Q: One phenylalanine on a target strand meets four different side chains of the starting binder. What are the two proteins?

A: The target is a DUF6514 family protein from an uncultured Agathobaculum species, possibly just one domain, and the binder is a nanobody. Every structure and outcome here is predicted, with no binding measurements involved.

Q: These are the sequences, numbered consecutively without an antibody scheme.

Target: MAQYFYYPVPQKLILQEEETEYVSYGISVFQILEGSAREIHLVSDVSLDRDFVFTLAHRCTVKQLAPVHLLDVILDTLY

Starting nanobody: QVQLQESGGGLVQPGGSLRLSCAASGRTSGLAIASWFRQAPGKEREFVAVASLIDDNTFYADSVQGRFTVSRDDAKNTVYLQMNSLKPEDTAVYYCAITAREGPSPTYEYWGQGTQVTVSS

This is the structural model for those sequences.
Amino acid sequence: MAQYFYYPVPQKLILQEEETEYVSYGISVFQILEGSAREIHLVSDVSLDRDFVFTLAHRCTVKQLAPVHLLDVILDTLY
Amino acid sequence: QVQLQESGGGLVQPGGSLRLSCAASGRTSGLAIASWFRQAPGKEREFVAVASLIDDNTFYADSVQGRFTVSRDDAKNTVYLQMNSLKPEDTAVYYCAITAREGPSPTYEYWGQGTQVTVSS
């Protein structure tokens, strides 16, 4: 049985015109299969709010969100 | 560059318990998921358990649910598999794997050498 694991990913990004580094958080999706764990999807730059992204990723994992719906869930939760 | 060392395997009677350890060393930032797999002779490697290294999410194969528990000690970079109520069907080489992401690059999977668990009367 396939299981999904949603993992928040810190990323250093650069504001192009200001050359300023900042940390944003994305969400990676791992699929657990019989013989391996593989990353199957990554949504970068979801939010600067660490706790928001960690909580969202945790809930997606608990609810076993289908990965095809991740972007919609992110957008719905942000607005 | 992560190195994994499993320990804690051995011979145990049915109904007994064992605790496996998976100690990670080397570059340890970006570690995302620790998994346990097992392979019995003549069978394909199968999933046993997975734990997040950043929150409290865990998942177990149906065949071990309620009997096995994953835990971790972040200070020691070590993941544990507590195996209770062991059955002969649990006999296998147990492997620890850690999946890591270093920056925007694809993920990497690191594996230990395996530790033998034998459940027999």
């Amino acid at each position: 049985m396939a299981q999904y694991f949603y993992y928040p990913v810190p990323q250093k990004l650069i504001l192009q015109e200001e050359e300023t580094e900042y940390v944003s958080y994305g969400i990676s999706v791992f699929q657990i299969l019989e013989g391996s764990a593989r990353e199957i999807h990554l949504v970068s730059d979801v939010s600067l709010d660490r706790d928001f992204v960690f909580t969202l990723a945790h809930r997606c994992t608990v609810k076993q969100l289908a990965p095809v719906h991740l972007l919609d869930v992110i957008l719905d939760t942000l607005y | 560059q992560v190195q994994l060392q499993e320990s804690g395997g051995g011979l145990v009677q049915p109904g007994g318990s064992l605790r496996l350890s998976c100690a990670a060393s080397g570059r340890t930032s970006g570690l995302a998921i620790a998994s346990w797999f097992r392979q019995a002779p003549g069978k394909e490697r199968e999933f046993v358990a997975v734990a997040s290294l950043i929150d409290d999410n865990t998942f177990y194969a149906d065949s071990v649910q309620g009997r096995f528990t994953v835990s971790r000690d972040d200070a020691k970079n070590t993941v544990y598999l507590q195996m209770n109520s062991l059955k002969p069907e649990d006999t296998a080489v147990y492997y620890c794997a850690i999946t890591a992401r270093e920056g925007p690059s694809p993920t990497y999977e690191y594996w230990g050498q395996g530790t033998q668990v034998t459940v027999s009367s």

How do they meet?

A: That phenylalanine is target Phe5. The nanobody's CDR loops cover it and target Tyr7 and Phe30, while the framework meets target Ile32 through Ser36. Each round makes substitutions in the template, the best nanobody so far, and is compared with it.

Q: What does N57K+T99W+T107Y do?

A: It is expected to be a weaker binder. In the template, CDR2's Asn57 hydrogen-bonds to target His58, and both CDR3 threonines rest on target Phe30. Three larger side chains may crowd the site, but no reliable pose emerges to show it.

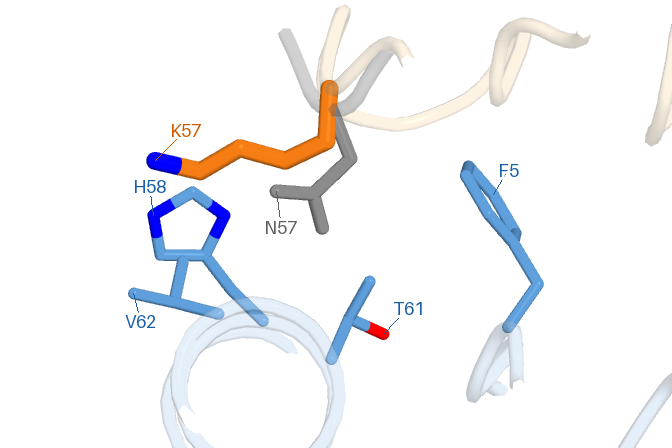
N57K overlaid near target Phe5, His58 and Thr61, with the old side chain gray, the new orange and target residues blue. Throughout, dashed lines are the polar contacts of just the one model drawn; the description keeps to bonds found in a majority of the models.

Q: And V50S alone?

A: That is inferior by the score. Val50 in CDR2 lies against target Ile32. The variant's placement is uncertain, but a small polar serine probably covers that hydrophobic side chain poorly.

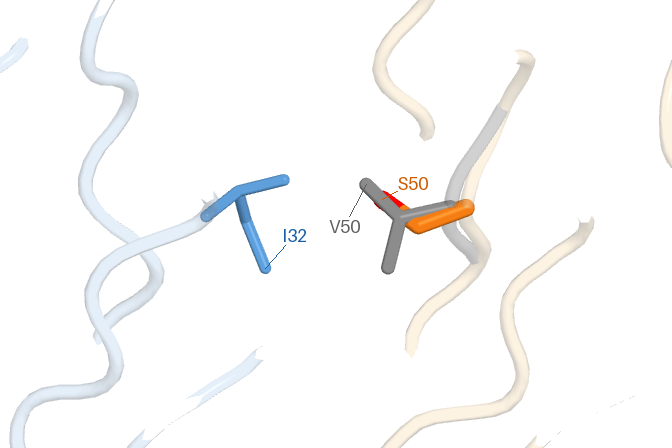
V50S overlaid beside target Ile32.

Q: How about A32F+N57S+T107P?

A: A weaker binder is expected. CDR1's Ala32 touches target Tyr7, where phenylalanine may not fit; serine shortens position 57's reach, and proline constrains CDR3. Without a dependable pose, the cause stays open.

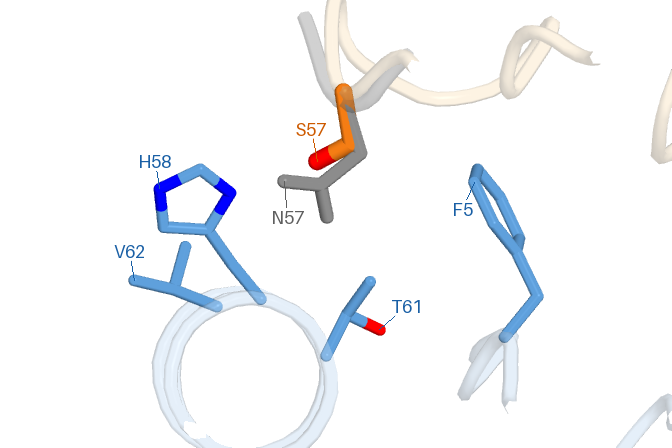
N57S overlaid near target Phe5, His58 and Thr61.

Q: What comes of S35V+S52N?

A: The pair is inferior by the score, and its pose is unresolved. CDR1's Ser35 only grazes target Ala37, while CDR2's Ser52 sits against target Phe5. Either position may lack room for a larger group.

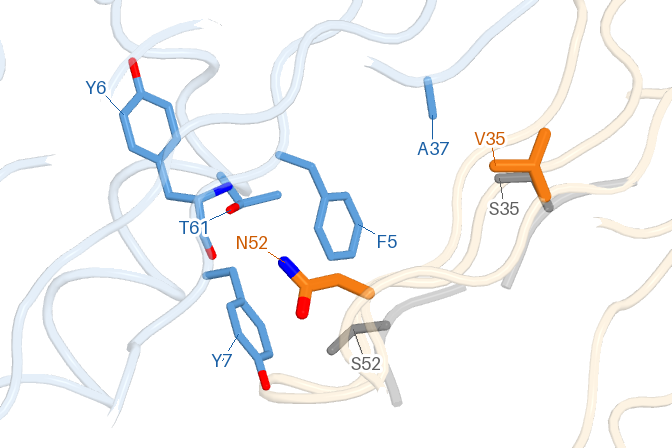
S52N and S35V overlaid near target Phe5, Tyr7 and Ala37.

Q: And S52F+R101L?

A: This is expected to be a weaker binder. Leucine cannot keep the salt bridge from CDR3's Arg101 to target Glu39, and phenylalanine adds bulk beside target Phe5. Either could matter, but the complex cannot be placed with confidence.

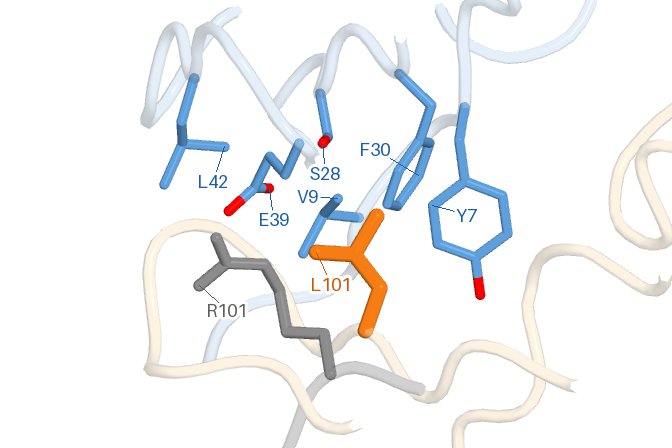
R101L overlaid near target Tyr7, Val9 and Glu39.

Q: What about N57V?

A: The score is essentially unchanged, so the template stays. Valine gives up the hydrogen bond to target His58 but rests against it, Phe5 and Thr61. Nonpolar contact seems an adequate replacement.

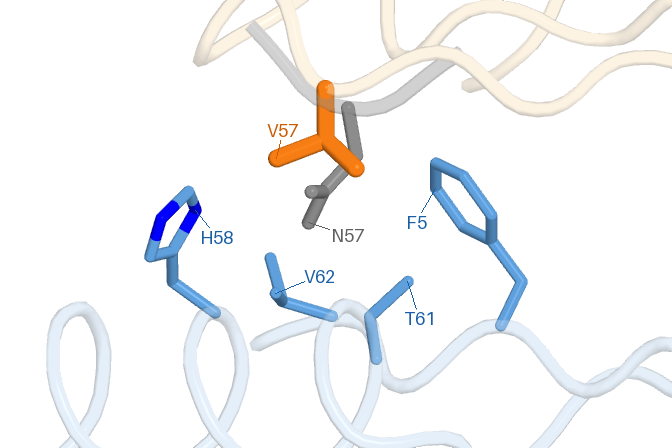
N57V with target Phe5, His58 and Thr61.

Q: How does P104E fare?

A: It is superior by the score and becomes the template. Neither residue at this CDR3 position touches the target consistently, and binder Val50 loses its contact with target Ile32. The contacts do not explain the gain.

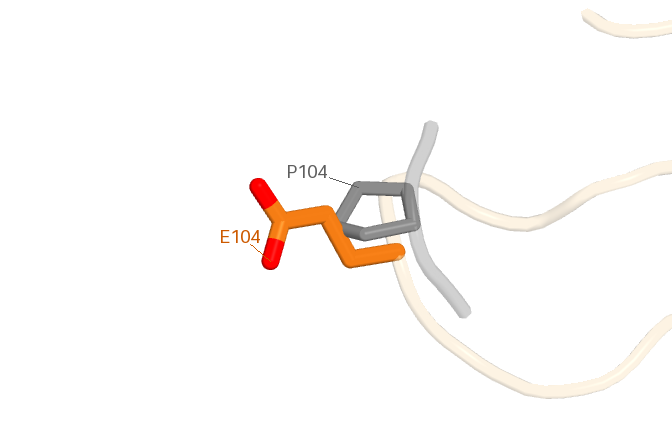
P104E, with no target residue close enough to draw.

Q: What happens with S52N+T58K+T107R?

A: A much weaker binder is expected, with no trustworthy pose. In the template, Ser52 touches target Phe5, CDR2's Thr58 skims it, and Thr107 meets target Glu39. Arginine might seem suited to that acid, but any benefit is invisible in this combination.

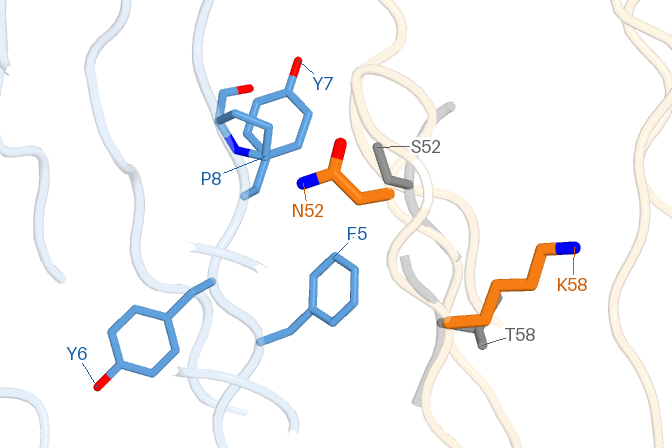
S52N and T58K overlaid near target Phe5, Tyr6 and Tyr7.

Q: And A32D+I33V?

A: This is far superior by the score, and both carry forward. Binder Asp32 keeps alanine's contact with target Tyr7 and adds a hydrogen bond to it. Val33, also in CDR1, stays on target Tyr7 and Phe30 but leaves Phe5. Binder Phe37 gains target Ala37, and Phe59 trades target Thr61 for Ile32. The new bond plausibly helps, though the substitutions are not tested separately.

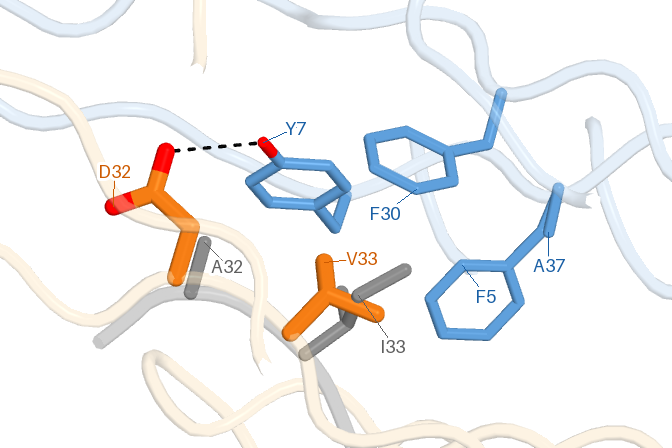
I33V and A32D with target Phe5, Tyr7 and Phe30.

Q: What does S35P+T107S give?

A: It is expected to be a much weaker binder, and its position is unclear. Binder Ser35 has little contact to lose, so proline may disturb the underlying strand. Serine also removes a methyl group beside target Glu39.

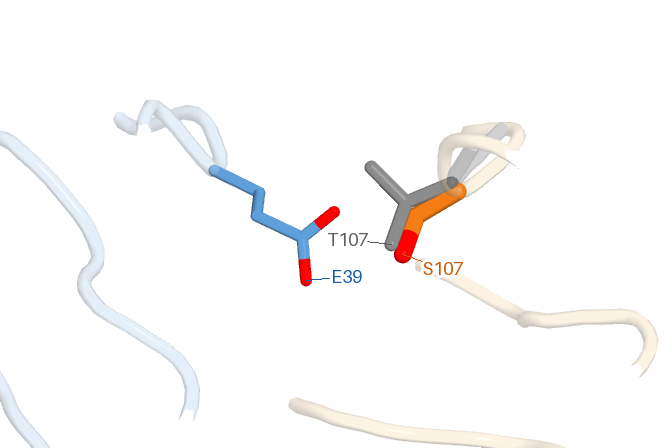
T107S overlaid beside target Glu39.

Q: How about S29F+G103S+E109Q?

A: A stronger binder is expected, and the template takes all three. Positions 29 in CDR1 and 103 in CDR3 make no lasting target contact before or after. CDR3's Glu109 only brushes target Ala37 and Arg38, whereas Gln109 hydrogen-bonds to Ala37's backbone. That may contribute, although binder Asn57 loses bonds to target Thr61 and the Tyr6 backbone.

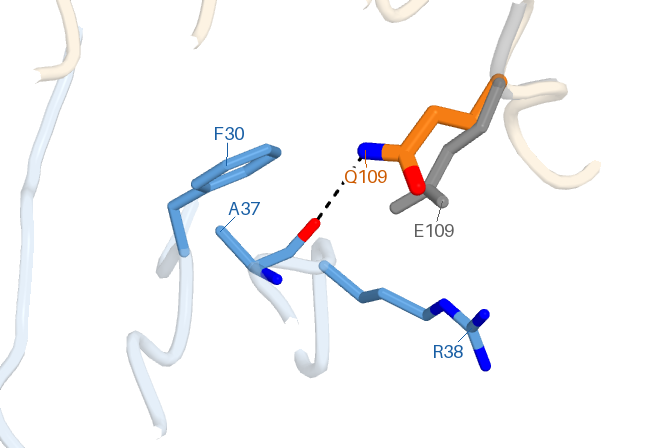
E109Q with target Phe30, Ala37 and Arg38.

Q: And I54A+F59H+R101H?

A: By the score, it is far inferior. CDR2's Ile54 covers target Tyr7, Pro8 and Pro10; alanine abandons them for target Phe54 and a backbone bond to target Arg50. Binder His59 bonds to target Gln3 but leaves Gln64, and His101 reduces the Glu39 salt bridge to a hydrogen bond. Binder Asp32 and Gln109 lose their hydrogen bonds too. The new polar contacts apparently cannot compensate.

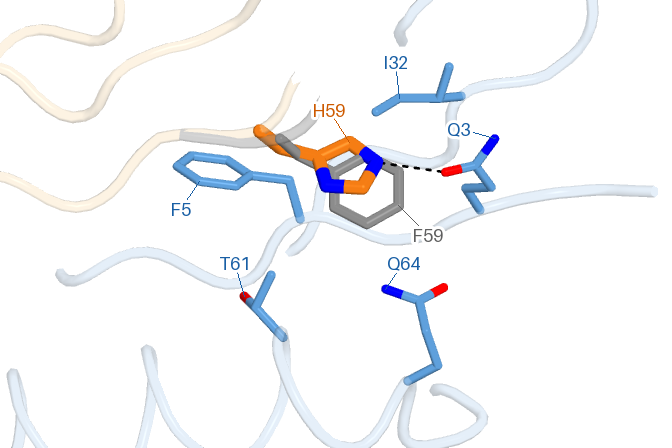
F59H with target Gln3, Phe5, Ile32 and Gln64.

Q: What about D32E+V50I?

A: It is expected to be a stronger binder, so both join the template. Binder Glu32 keeps the bond to target Tyr7 and, like aspartate, sits near the like-charged target Glu39. Binder Ile50 touches target Phe5 and Phe30, as valine does by this stage, perhaps filling the space better. Binder Ser52 gains target Tyr7 and Phe59 regains Thr61, while Arg101 leaves target Val9.

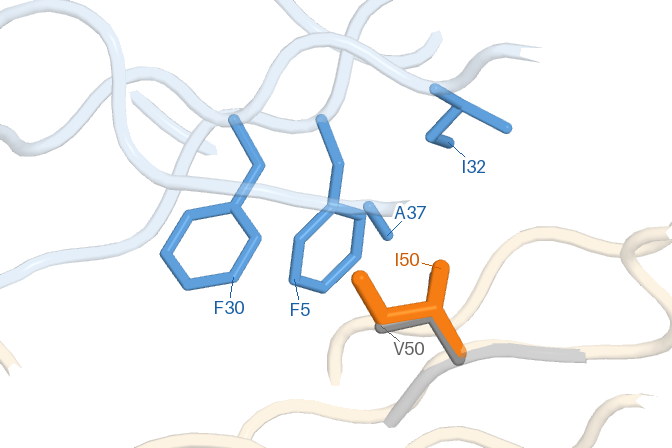
V50I with target Phe5, Phe30 and Ile32.

Q: What comes of S52N+I54S?

A: The result is far inferior by the score. Binder Asn52 leaves target Phe5 and Tyr7 and scarcely reaches Pro8. Ser54 gives up isoleucine's hold on target Tyr7, Pro8 and Pro10, only grazing target Phe54. Binder Asp55 and Phe59 also shed contacts, suggesting that CDR2 as a whole loosens.

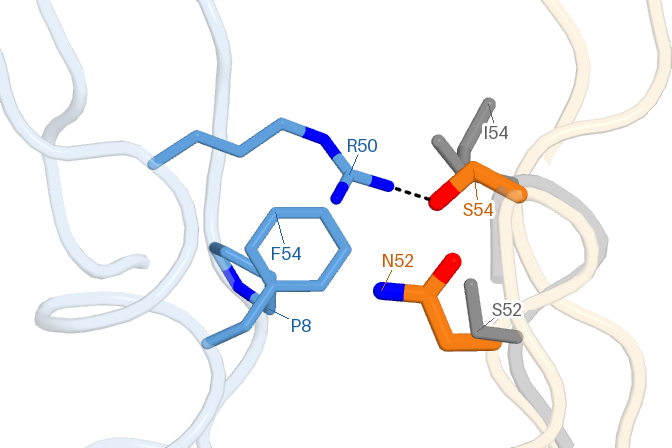
I54S and S52N near target Pro8, Arg50 and Phe54, with the old binder overlaid on the new pose.

Q: And T58E+F59H?

A: It is level by the score and is not kept. Binder position 58 stays at the fringe of target Phe5 and Thr61. His59 keeps target Gln3 and Phe5 but loses Ile32, Thr61 and Gln64; a new hydrogen bond to Gln3 may offset that. This suggests F59H is not the main problem in its earlier combination.

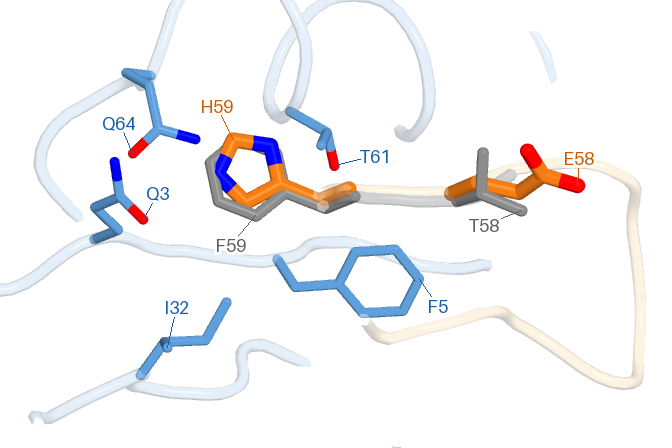
F59H and T58E with target Gln3, Phe5 and Thr61.

Q: How does N57L fare?

A: Predicted binding is about the same, and the template stands. Binder Asn57 by now hydrogen-bonds to target His58, Thr61 and the Tyr6 backbone. Leucine instead lies against target Phe5, Tyr7, Phe54 and His58, while binder Ile54 loses Tyr7 and Pro8, and Phe47 its backbone bond to target Glu34. Gains and losses seem to cancel.

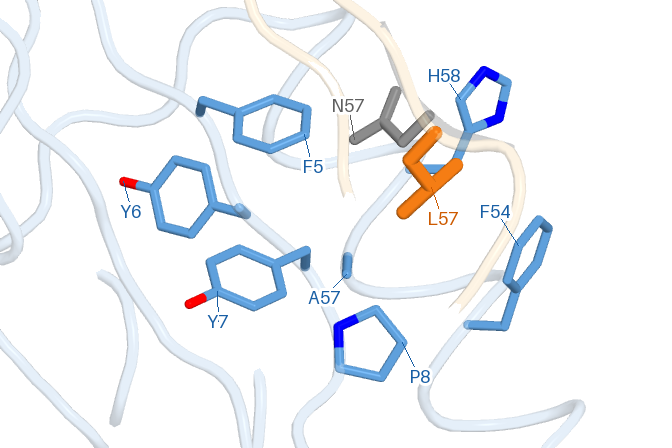
N57L with target Phe5, Tyr7, Phe54 and His58.

Q: What does V33F+T58S+F59W do?

A: A much weaker binder is expected. Binder Val33 fits against target Tyr7 and Phe30, Phe59 already meets five target residues, and Thr58 is peripheral. The larger rings may overfill the site, though no credible pose confirms it.

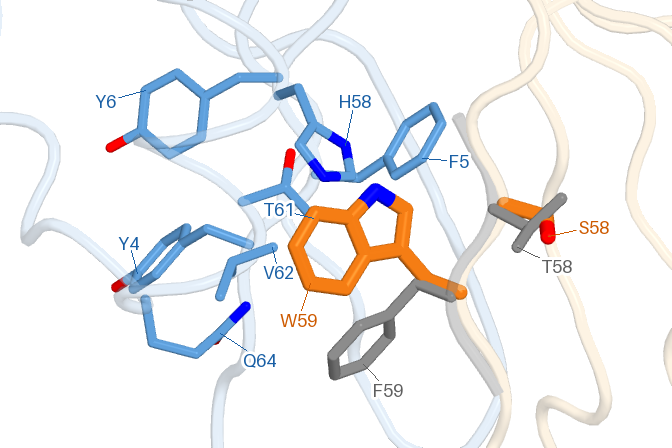
F59W and T58S overlaid near target Phe5, Thr61 and Gln64.

Q: Which design is best overall?

A: The template formed by D32E+V50I, which is far superior to the start by the score and has a confidently predicted interface. It carries S29F+A32E+I33V+V50I+G103S+P104E+E109Q.

Final nanobody: QVQLQESGGGLVQPGGSLRLSCAASGRTFGLEVASWFRQAPGKEREFVAIASLIDDNTFYADSVQGRFTVSRDDAKNTVYLQMNSLKPEDTAVYYCAITARESESPTYQYWGQGTQVTVSS

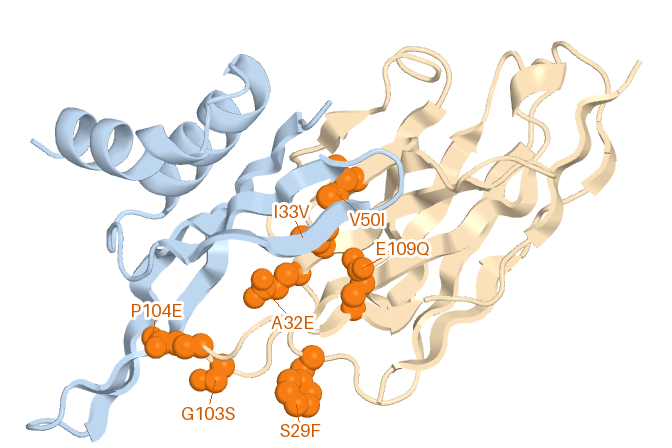
The final complex, target pale blue and binder pale orange, with side chains that differ from the start as orange spheres.

Q: What does this target want from a binder?

A: The predictions favor moderately sized hydrophobic cover over target Phe5, Tyr7, Phe30 and the nearby prolines, supplied by binder Val33, Ile50, Ile54 and Phe59, with a small serine at 52. Framework Phe37, Arg45 and Phe47 hold the stretch from target Ile32 to Ala37.

The favored polar partners are an acid at binder position 32 for target Tyr7, Arg101 for target Glu39, and Gln109 for the target Ala37 backbone. Position 57 accepts asparagine, valine or leucine, and 59 tolerates histidine alongside Glu58.

The predictions disfavor serine at binder position 50. They also argue against shrinking 54, enlarging 52, putting bulky rings at 32 or 33, and replacing Ser35, Arg101 or Thr107, but those warnings are less certain because each rests on combined substitutions.